Mutations in a minibinder against a DUF6265 domain protein

The target is a DUF6265 domain-containing protein from Janthinobacterium agaricidamnosum.

Target sequence: MTLLMTLASAALVFAASTSHAAVAAASETESVAKLSWLAGCWHAAGPAPRYEEKWTPASDGSISGTTLGMRDGKYQPFEFAQLRVTEPGQLAYVAKPNGAPPVVFNLLSGGKPNDFTFGNLDNDFPSRIVYHRDNANSLRVSIIGTLKGKFTTVQIPMTRGKCETK

Starting binder sequence: SSERADAVYDLLEELYARDPEKARELKAAFRDARSAASSSGSSGAARALERFIRRIAETFPGFSPKSIIAILLAALEER

The two are predicted to dock like this:
Amino acid sequence: MTLLMTLASAALVFAASTSHAAVAAASETESVAKLSWLAGCWHAAGPAPRYEEKWTPASDGSISGTTLGMRDGKYQPFEFAQLRVTEPGQLAYVAKPNGAPPVVFNLLSGGKPNDFTFGNLDNDFPSRIVYHRDNANSLRVSIIGTLKGKFTTVQIPMTRGKCETK
Amino acid sequence: SSERADAVYDLLEELYARDPEKARELKAAFRDARSAASSSGSSGAARALERFIRRIAETFPGFSPKSIIAILLAALEER
Repeated sequence: MTLLMTLASAALVFAASTSHAAVAAASETESVAKLSWLAGCWHAAGPAPRYEEKWTPASDGSISGTTLGMRDGKYQPFEFAQLRVTEPGQLAYVAKPNGAPPVVFNLLSGGKPNDFTFGNLDNDFPSRIVYHRDNANSLRVSIIGTLKGKFTTVQIPMTRGKCETK
Repeated sequence: SSERADAVYDLLEELYARDPEKARELKAAFRDARSAASSSGSSGAARALERFIRRIAETFPGFSPKSIIAILLAALEER
């Protein structure tokens, strides 16, 4: 029936017409969405110093994180970071040290599933930060770079836990 | 392992090359914090290590606080 086919065709055209902007927005959200498992609070294993990474759920194309250290029984912030698209096709870890300009670590290609390697060769240390998901409650953060001309890798196993700060 | 403990000394040596006076002060502070951390569950040790991390990050902004914490955690686990 011609009217029904016209309405169906118009619906398909509307979906196609709106899909360009929606596809671009969904693509950016999807890139950050691959890291949505990071949301929540993670605690480094071991006795001291204790620290927590607190990550928000994805919102407006970004995931925000805070690195917190223990002080007098309370966690205090040391570093703020964002996982976000900084330019088309480039997901990045944007570190915001206290009072200093942001440092951008770009997602490197060729990683394994559940491995996210962020790099910046111009940074003093580290030059790479790796987030590897072991399972729903376990991840490993690897801090990689060169110290005194020597390739250095330090890995921090972390477990999901209660957020100690609000 | 000894490789993790080496990372702390490699960090300090790198900082020493950049600012010997500040690095010397930080090396002394790390030694004191490490000694305090050998006692179990001490809040004083935790406070000393936190101050040490913060001082490095403020003095040498090209070194991320996350990386300093990672190196220190590895060194303290060697005890």

Every structure here is a prediction, and every effect on binding comes from a calculation on the modelled interface rather than from an experiment.

The first variant, R47D in the binder's third helix, outperforms the starting design in silico. The arginine forms a salt bridge with target D72, and the aspartate replaces that attraction with a negative charge beside another negative charge. These contacts do not explain the gain. Target R71 is also nearby and may prefer an acidic neighbor, but that is conjecture. R47D is carried forward, and this design becomes the baseline against which the next variant is judged.

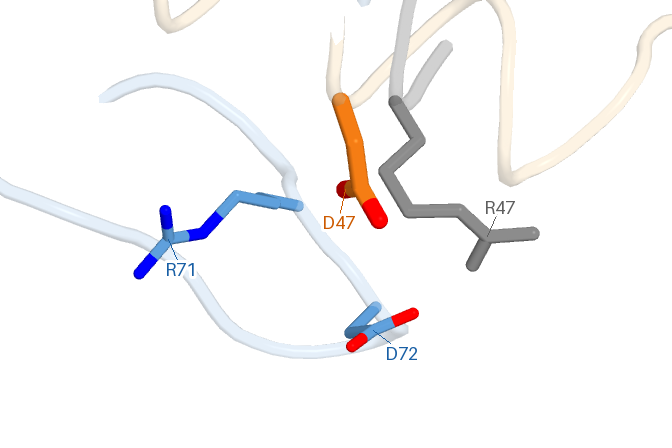
Binder mutation R47D beside target R71 and D72, with the old side chain in gray, the new one in orange and target residues in blue. Only one of the repeated predictions is pictured each time, with dashes for its possible hydrogen bonds; the discussion ignores those that don't recur across predictions.

Combining the reversion D47R with F63R gives a variant that underperforms the baseline badly in silico. Binder F63 sits in the loop between the third and fourth helices, where its ring lies against target D124 and F125. After the mutations, the binder can no longer be placed reliably on the target. The starting design has R47 and docks well enough, so F63R is the likely cause: a flexible, charged side chain is probably a poor substitute for a ring next to F125. Neither mutation is kept.

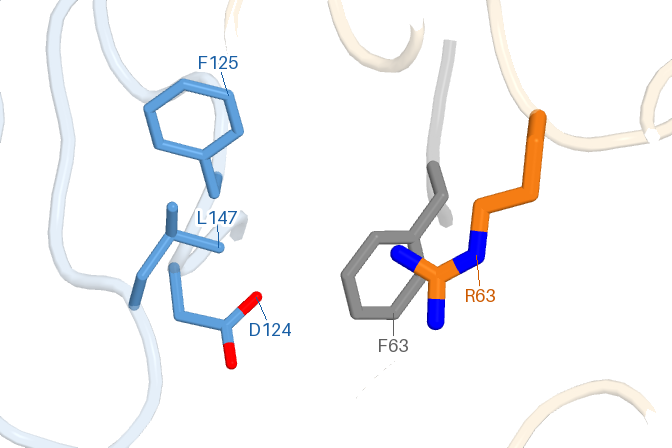
Binder mutation F63R, with target D124, F125 and L147.

A46N and I53V, both in the third helix, together outperform the baseline in silico. Binder A46 has no consistent partner, whereas the asparagine reaches target P49, R50 and M70 and hydrogen bonds to the backbone of R50. At binder position 53, the smaller valine keeps the isoleucine's contact with target F78. Elsewhere, binder D47 gains a hydrogen bond to the backbone of target D72, binder E50 meets target M70, and binder L76 meets target P49, while binder K66 loses a backbone hydrogen bond to target E79. The asparagine's new contacts are an appealing explanation, but the effects of the two mutations cannot be separated. Both enter the baseline.

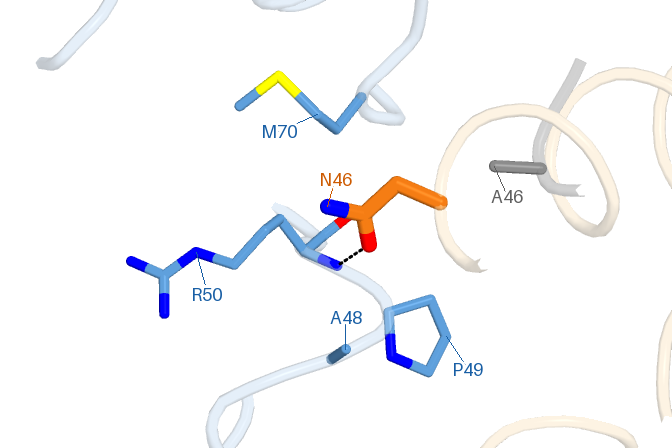
Binder mutation A46N, with target A48, P49, R50 and M70.

R54M, further along the same helix, underperforms in silico. Binder R54 lies against target F78 and hydrogen bonds to the backbone of target P77, at the price of sitting near the positive charge of target R71. Methionine removes that repulsion and still touches F78, but its side chain cannot donate a hydrogen bond. Binder N46 also loses its hold on target R50. The arginine's polar contact seems to be worth more than its charge costs, and R54 stays.

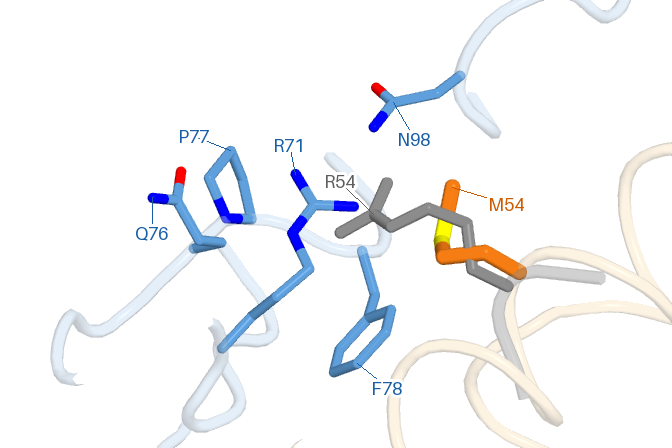
Binder mutation R54M, with target R71, Q76, P77, F78 and N98.

With F63S alone, the design underperforms by a wide margin in silico. Serine is too small to cover the surface that the phenylalanine occupies on target D124 and F125, and the prediction finds no convincing binding mode. Both a long charged residue and a small polar one have now fared badly here, which suggests a need for a bulky hydrophobic group. The ring may also steady the binder's loop, where the flanking G62 and S64 make backbone hydrogen bonds with target F125. The baseline retains F63.

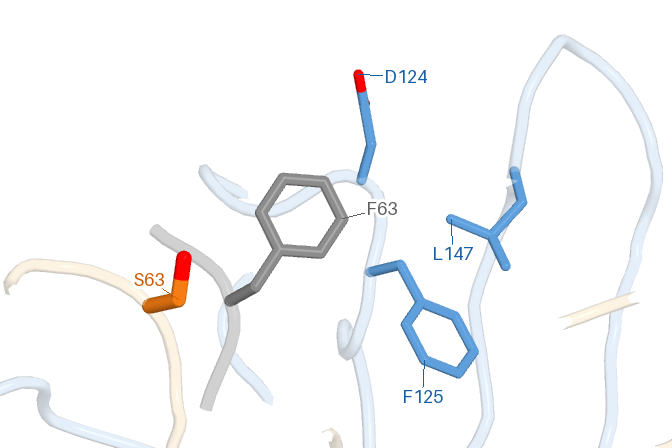
Binder mutation F63S, with target D124, F125 and L147.

The third-helix mutation E50A also underperforms the baseline in silico. Binder E50 runs alongside target M70, R71 and F78 and forms a salt bridge with R71. Alanine still touches R71 and F78 but gives up the salt bridge and M70. Binder N46 loses target R50, and binder L76 loses target P49. New contacts from binder P65 to target P97, and from binder S67 to the backbone of target F125, apparently do not compensate. The glutamate's reach and charge both seem useful here, and it is retained.

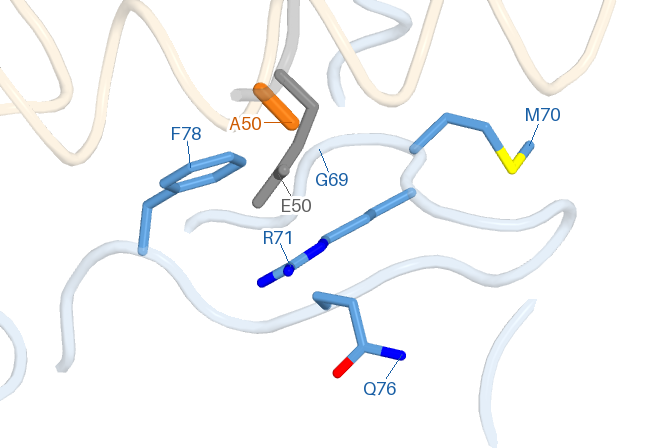
Binder mutation E50A, with target G69, M70, R71, Q76 and F78.

L49F, one residue earlier, performs on a par with the baseline in silico. Leucine and phenylalanine both rest against target P49, and the larger ring finds no additional partner. This loop proline appears to offer a small nonpolar surface that either side chain covers adequately. With nothing gained, the binder keeps L49.

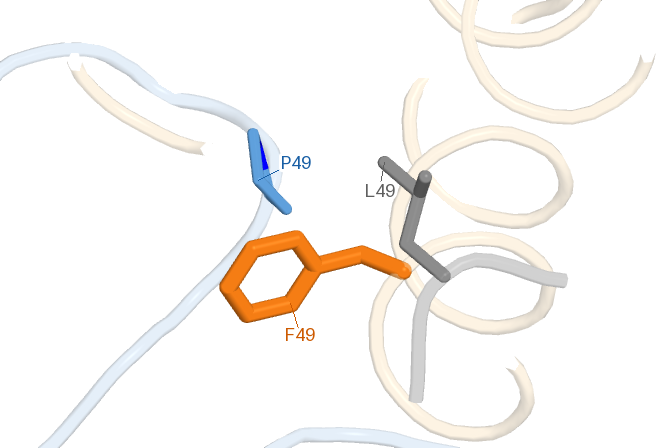
Binder mutation L49F, with target P49.

R54I underperforms in silico, and the drop is large. Isoleucine contacts target R71 and F78 but, like methionine, cannot replace the arginine's hydrogen bond to the target P77 backbone. The surroundings rearrange too. Binder E50 loses its salt bridge with target R71, binder D47 loses touch with that same arginine, and binder L76 leaves target P49. In exchange, E50 bonds to the backbone of target M70 and binder F63 reaches target L147. The missing P77 bond may account for part of both results at position 54, with isoleucine's stiff, branched shape and the broken salt bridge perhaps adding to the damage here. The mutation is discarded.

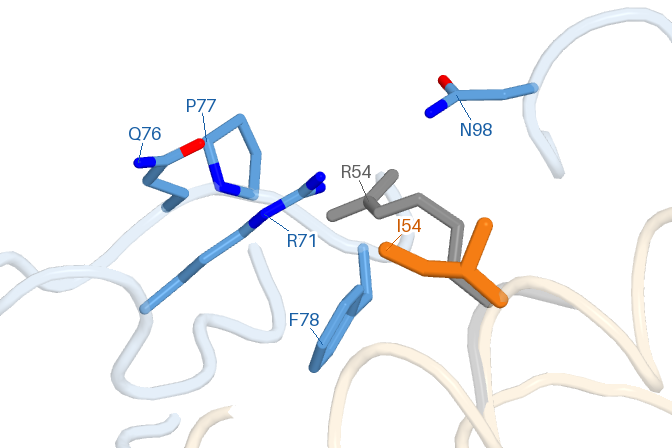
Binder mutation R54I, with target R71, Q76, P77, F78 and N98.

The next variant pairs R18L in the first helix with R51Y in the third, and it heavily underperforms in silico. Binder R18 touches target D124 and forms a salt bridge with it, which leucine cannot do. Binder R51 sits near target R71, so tyrosine would remove a repulsion while adding a bulky ring. The prediction no longer settles on a trustworthy complex, leaving no new contacts to inspect and no way to assign blame to either mutation. Both arginines stay.

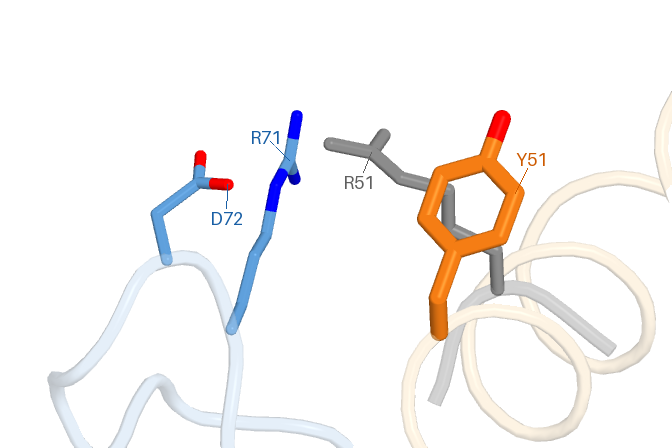
Binder mutation R51Y, with target R71 and D72.

N46D leaves performance essentially unchanged in silico. The aspartate preserves the asparagine's hydrogen bond to the backbone of target R50 and its contact with target M70. It adds a salt bridge with R50 but no longer touches target P49. A salt bridge at an exposed edge often contributes little, because both charges are already well solvated, and that may be the case here. Either short polar side chain seems to serve, and N46 remains in the baseline.

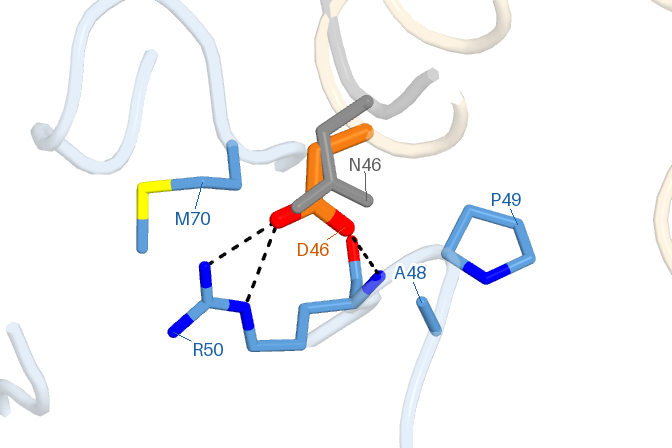
Binder mutation N46D, with target A48, P49, R50 and M70.

At the start of the fourth helix, P65W underperforms severely in silico. Binder P65 fits against target F78 and E79, and with tryptophan in its place no dependable docking emerges. The indole may be too large for this spot, and the mutation also removes the backbone constraint that proline supplies at the beginning of a helix. The proline is kept.

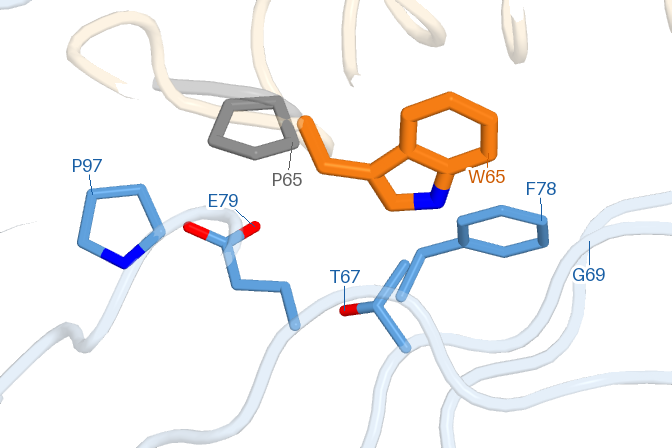
Binder mutation P65W, with target T67, G69, F78, E79 and P97.

Together, the first-helix mutations L11T and E14D underperform the baseline by a large amount in silico. Binder L11 only grazes target L147, while binder E14 lies against L147 and hydrogen bonds to the backbone of target K148. Neither of the shorter replacements keeps a consistent contact. The losses spread: binder D10 leaves target L147, binder G62 loses its backbone hydrogen bond with target F125, and binder F63 leaves target D124. This side of the binder seems to need enough side-chain reach to stay seated, although the responsibility cannot be divided between the mutations. Both are dropped.

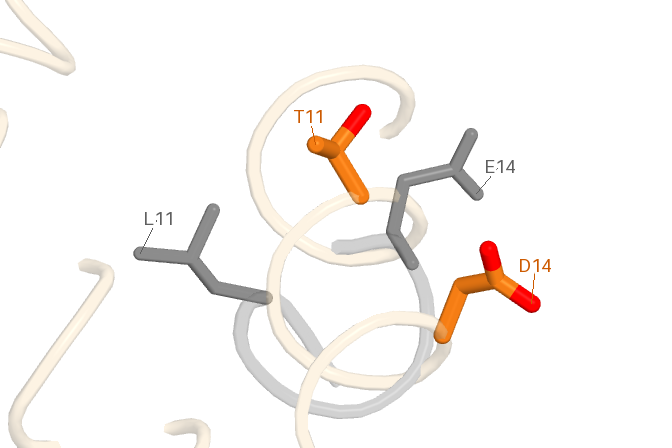
Binder mutations E14D and L11T, with the old binder superimposed on the new pose and no target residue near enough to be drawn.

E14L, by itself, outperforms the baseline in silico. Leucine gives up the glutamate's hydrogen bond to the backbone of target K148 and instead makes nonpolar contact with both L147 and K148. Binder D10 gains contact and a salt bridge with K148, and binder A45 meets target A48. The gain comes even though binder R18 loses its salt bridge with target D124 and binder D47 loses its contacts with target R71 and D72. A reasonable inference is that covering L147 and the hydrocarbon portion of the lysine matters more than the hydrogen bond. That would also fit the previous variant, where the short, polar aspartate does neither. E14L joins the baseline.

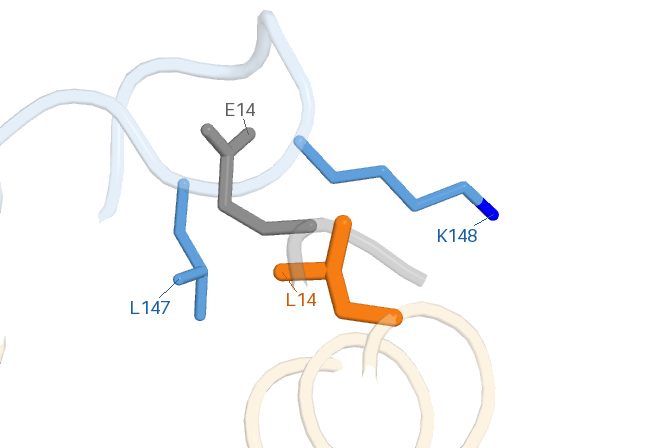
Binder mutation E14L, with target L147 and K148.

On this new baseline, P65S underperforms sharply in silico. The proline now contacts target P97 as well as F78 and E79, and with serine the binder's position becomes uncertain. Serine is small, so excess bulk cannot be the common explanation for this result and that of P65W. More plausibly, the site favors proline's compact nonpolar ring, its rigid backbone, or both. The baseline is unchanged.

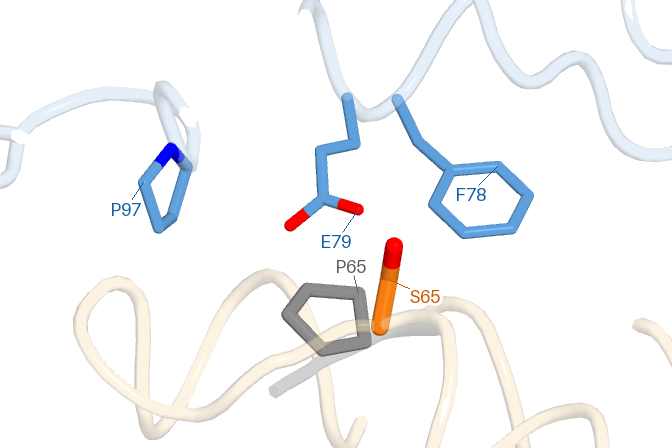
Binder mutation P65S, with target F78, E79 and P97.

A variant carrying both E13D and P65S likewise underperforms greatly in silico. Binder E13, in the first helix, lies along target K148 and forms a salt bridge with it; aspartate keeps the charge on a shorter side chain. Serine again removes the proline ring from target F78, E79 and P97, and again no credible complex results. Because P65S does this on its own, we learn only that E13D does not rescue it. Neither is carried forward.

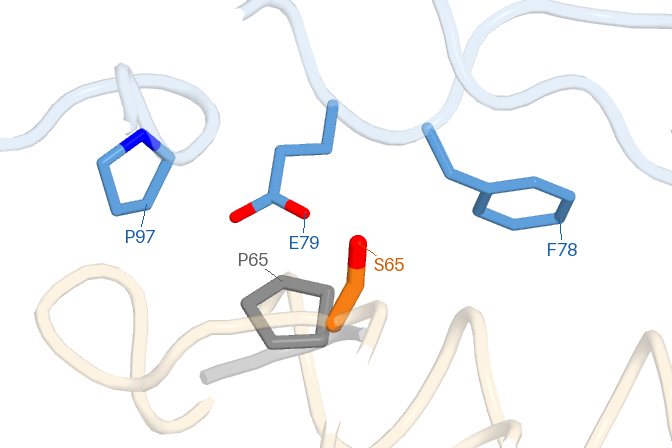
Binder mutation P65S, with target F78, E79 and P97.

A57Y, in the third helix, gives a design that far underperforms the baseline in silico. Binder A57 makes no lasting contact with the target, yet the tyrosine variant cannot be docked with any assurance. Lost contacts at this position therefore do not explain the result. The ring might crowd the nearby target segment from P97 to A100, or disturb the binder's own helix packing. The alanine stays.

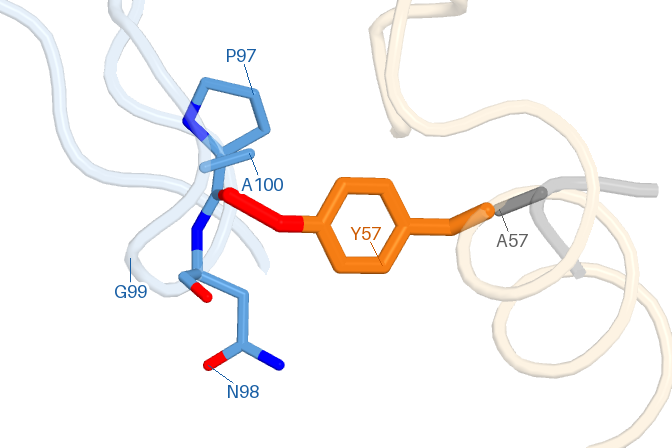
Binder mutation A57Y, with target P97, N98, G99 and A100.

The best design overall is the baseline reached with E14L, which also carries A46N, R47D and I53V. It outperforms the starting design by a large margin in silico, and its interface is predicted with confidence.

Final binder sequence: SSERADAVYDLLELLYARDPEKARELKAAFRDARSAASSSGSSGANDALERFVRRIAETFPGFSPKSIIAILLAALEER

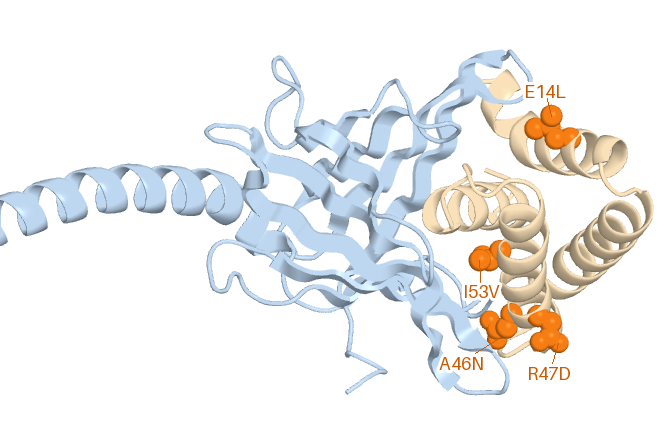
The whole final complex, with the target in pale blue, the binder in pale orange and the side chains that differ from the start as orange spheres.

Against this target, the predictions favor preserving the loop that leads into the binder's fourth helix. They call for a large hydrophobic residue at binder position 63, against target D124, F125 and L147, with the flanking backbone bonded to F125, and for proline at binder position 65, against target F78, E79 and P97. In the fourth helix, binder K66 forms a salt bridge with target E53 and hydrogen bonds to target T67 and Y131. Binder I69, A70, I71 and L73 cover a largely nonpolar surface that includes target Y51, F78, F125, I143 and I156. These helix positions look central in the model, though none is tested by mutation.

In the first helix, the predictions favor leucine at position 14 against target L147 and K148, with the acidic binder residues D6, D10 and E13 facing target K148 and K150. In the third, they favor glutamate at position 50 to pair with target R71, and arginine over a nonpolar residue at 54. They also prefer aspartate to arginine at 47, although neither 47 nor 54 keeps a steady target contact in the final model. Asparagine or aspartate suits binder position 46 beside target R50, leucine or phenylalanine suits 49 against target P49, and valine is accommodated at 53 against target F78. The changes the predictions argue against are small polar or charged residues at 63, replacing P65, trimming E50 to alanine, a large ring at 57, shortening 11 and 14 together, and pairing R18L with R51Y.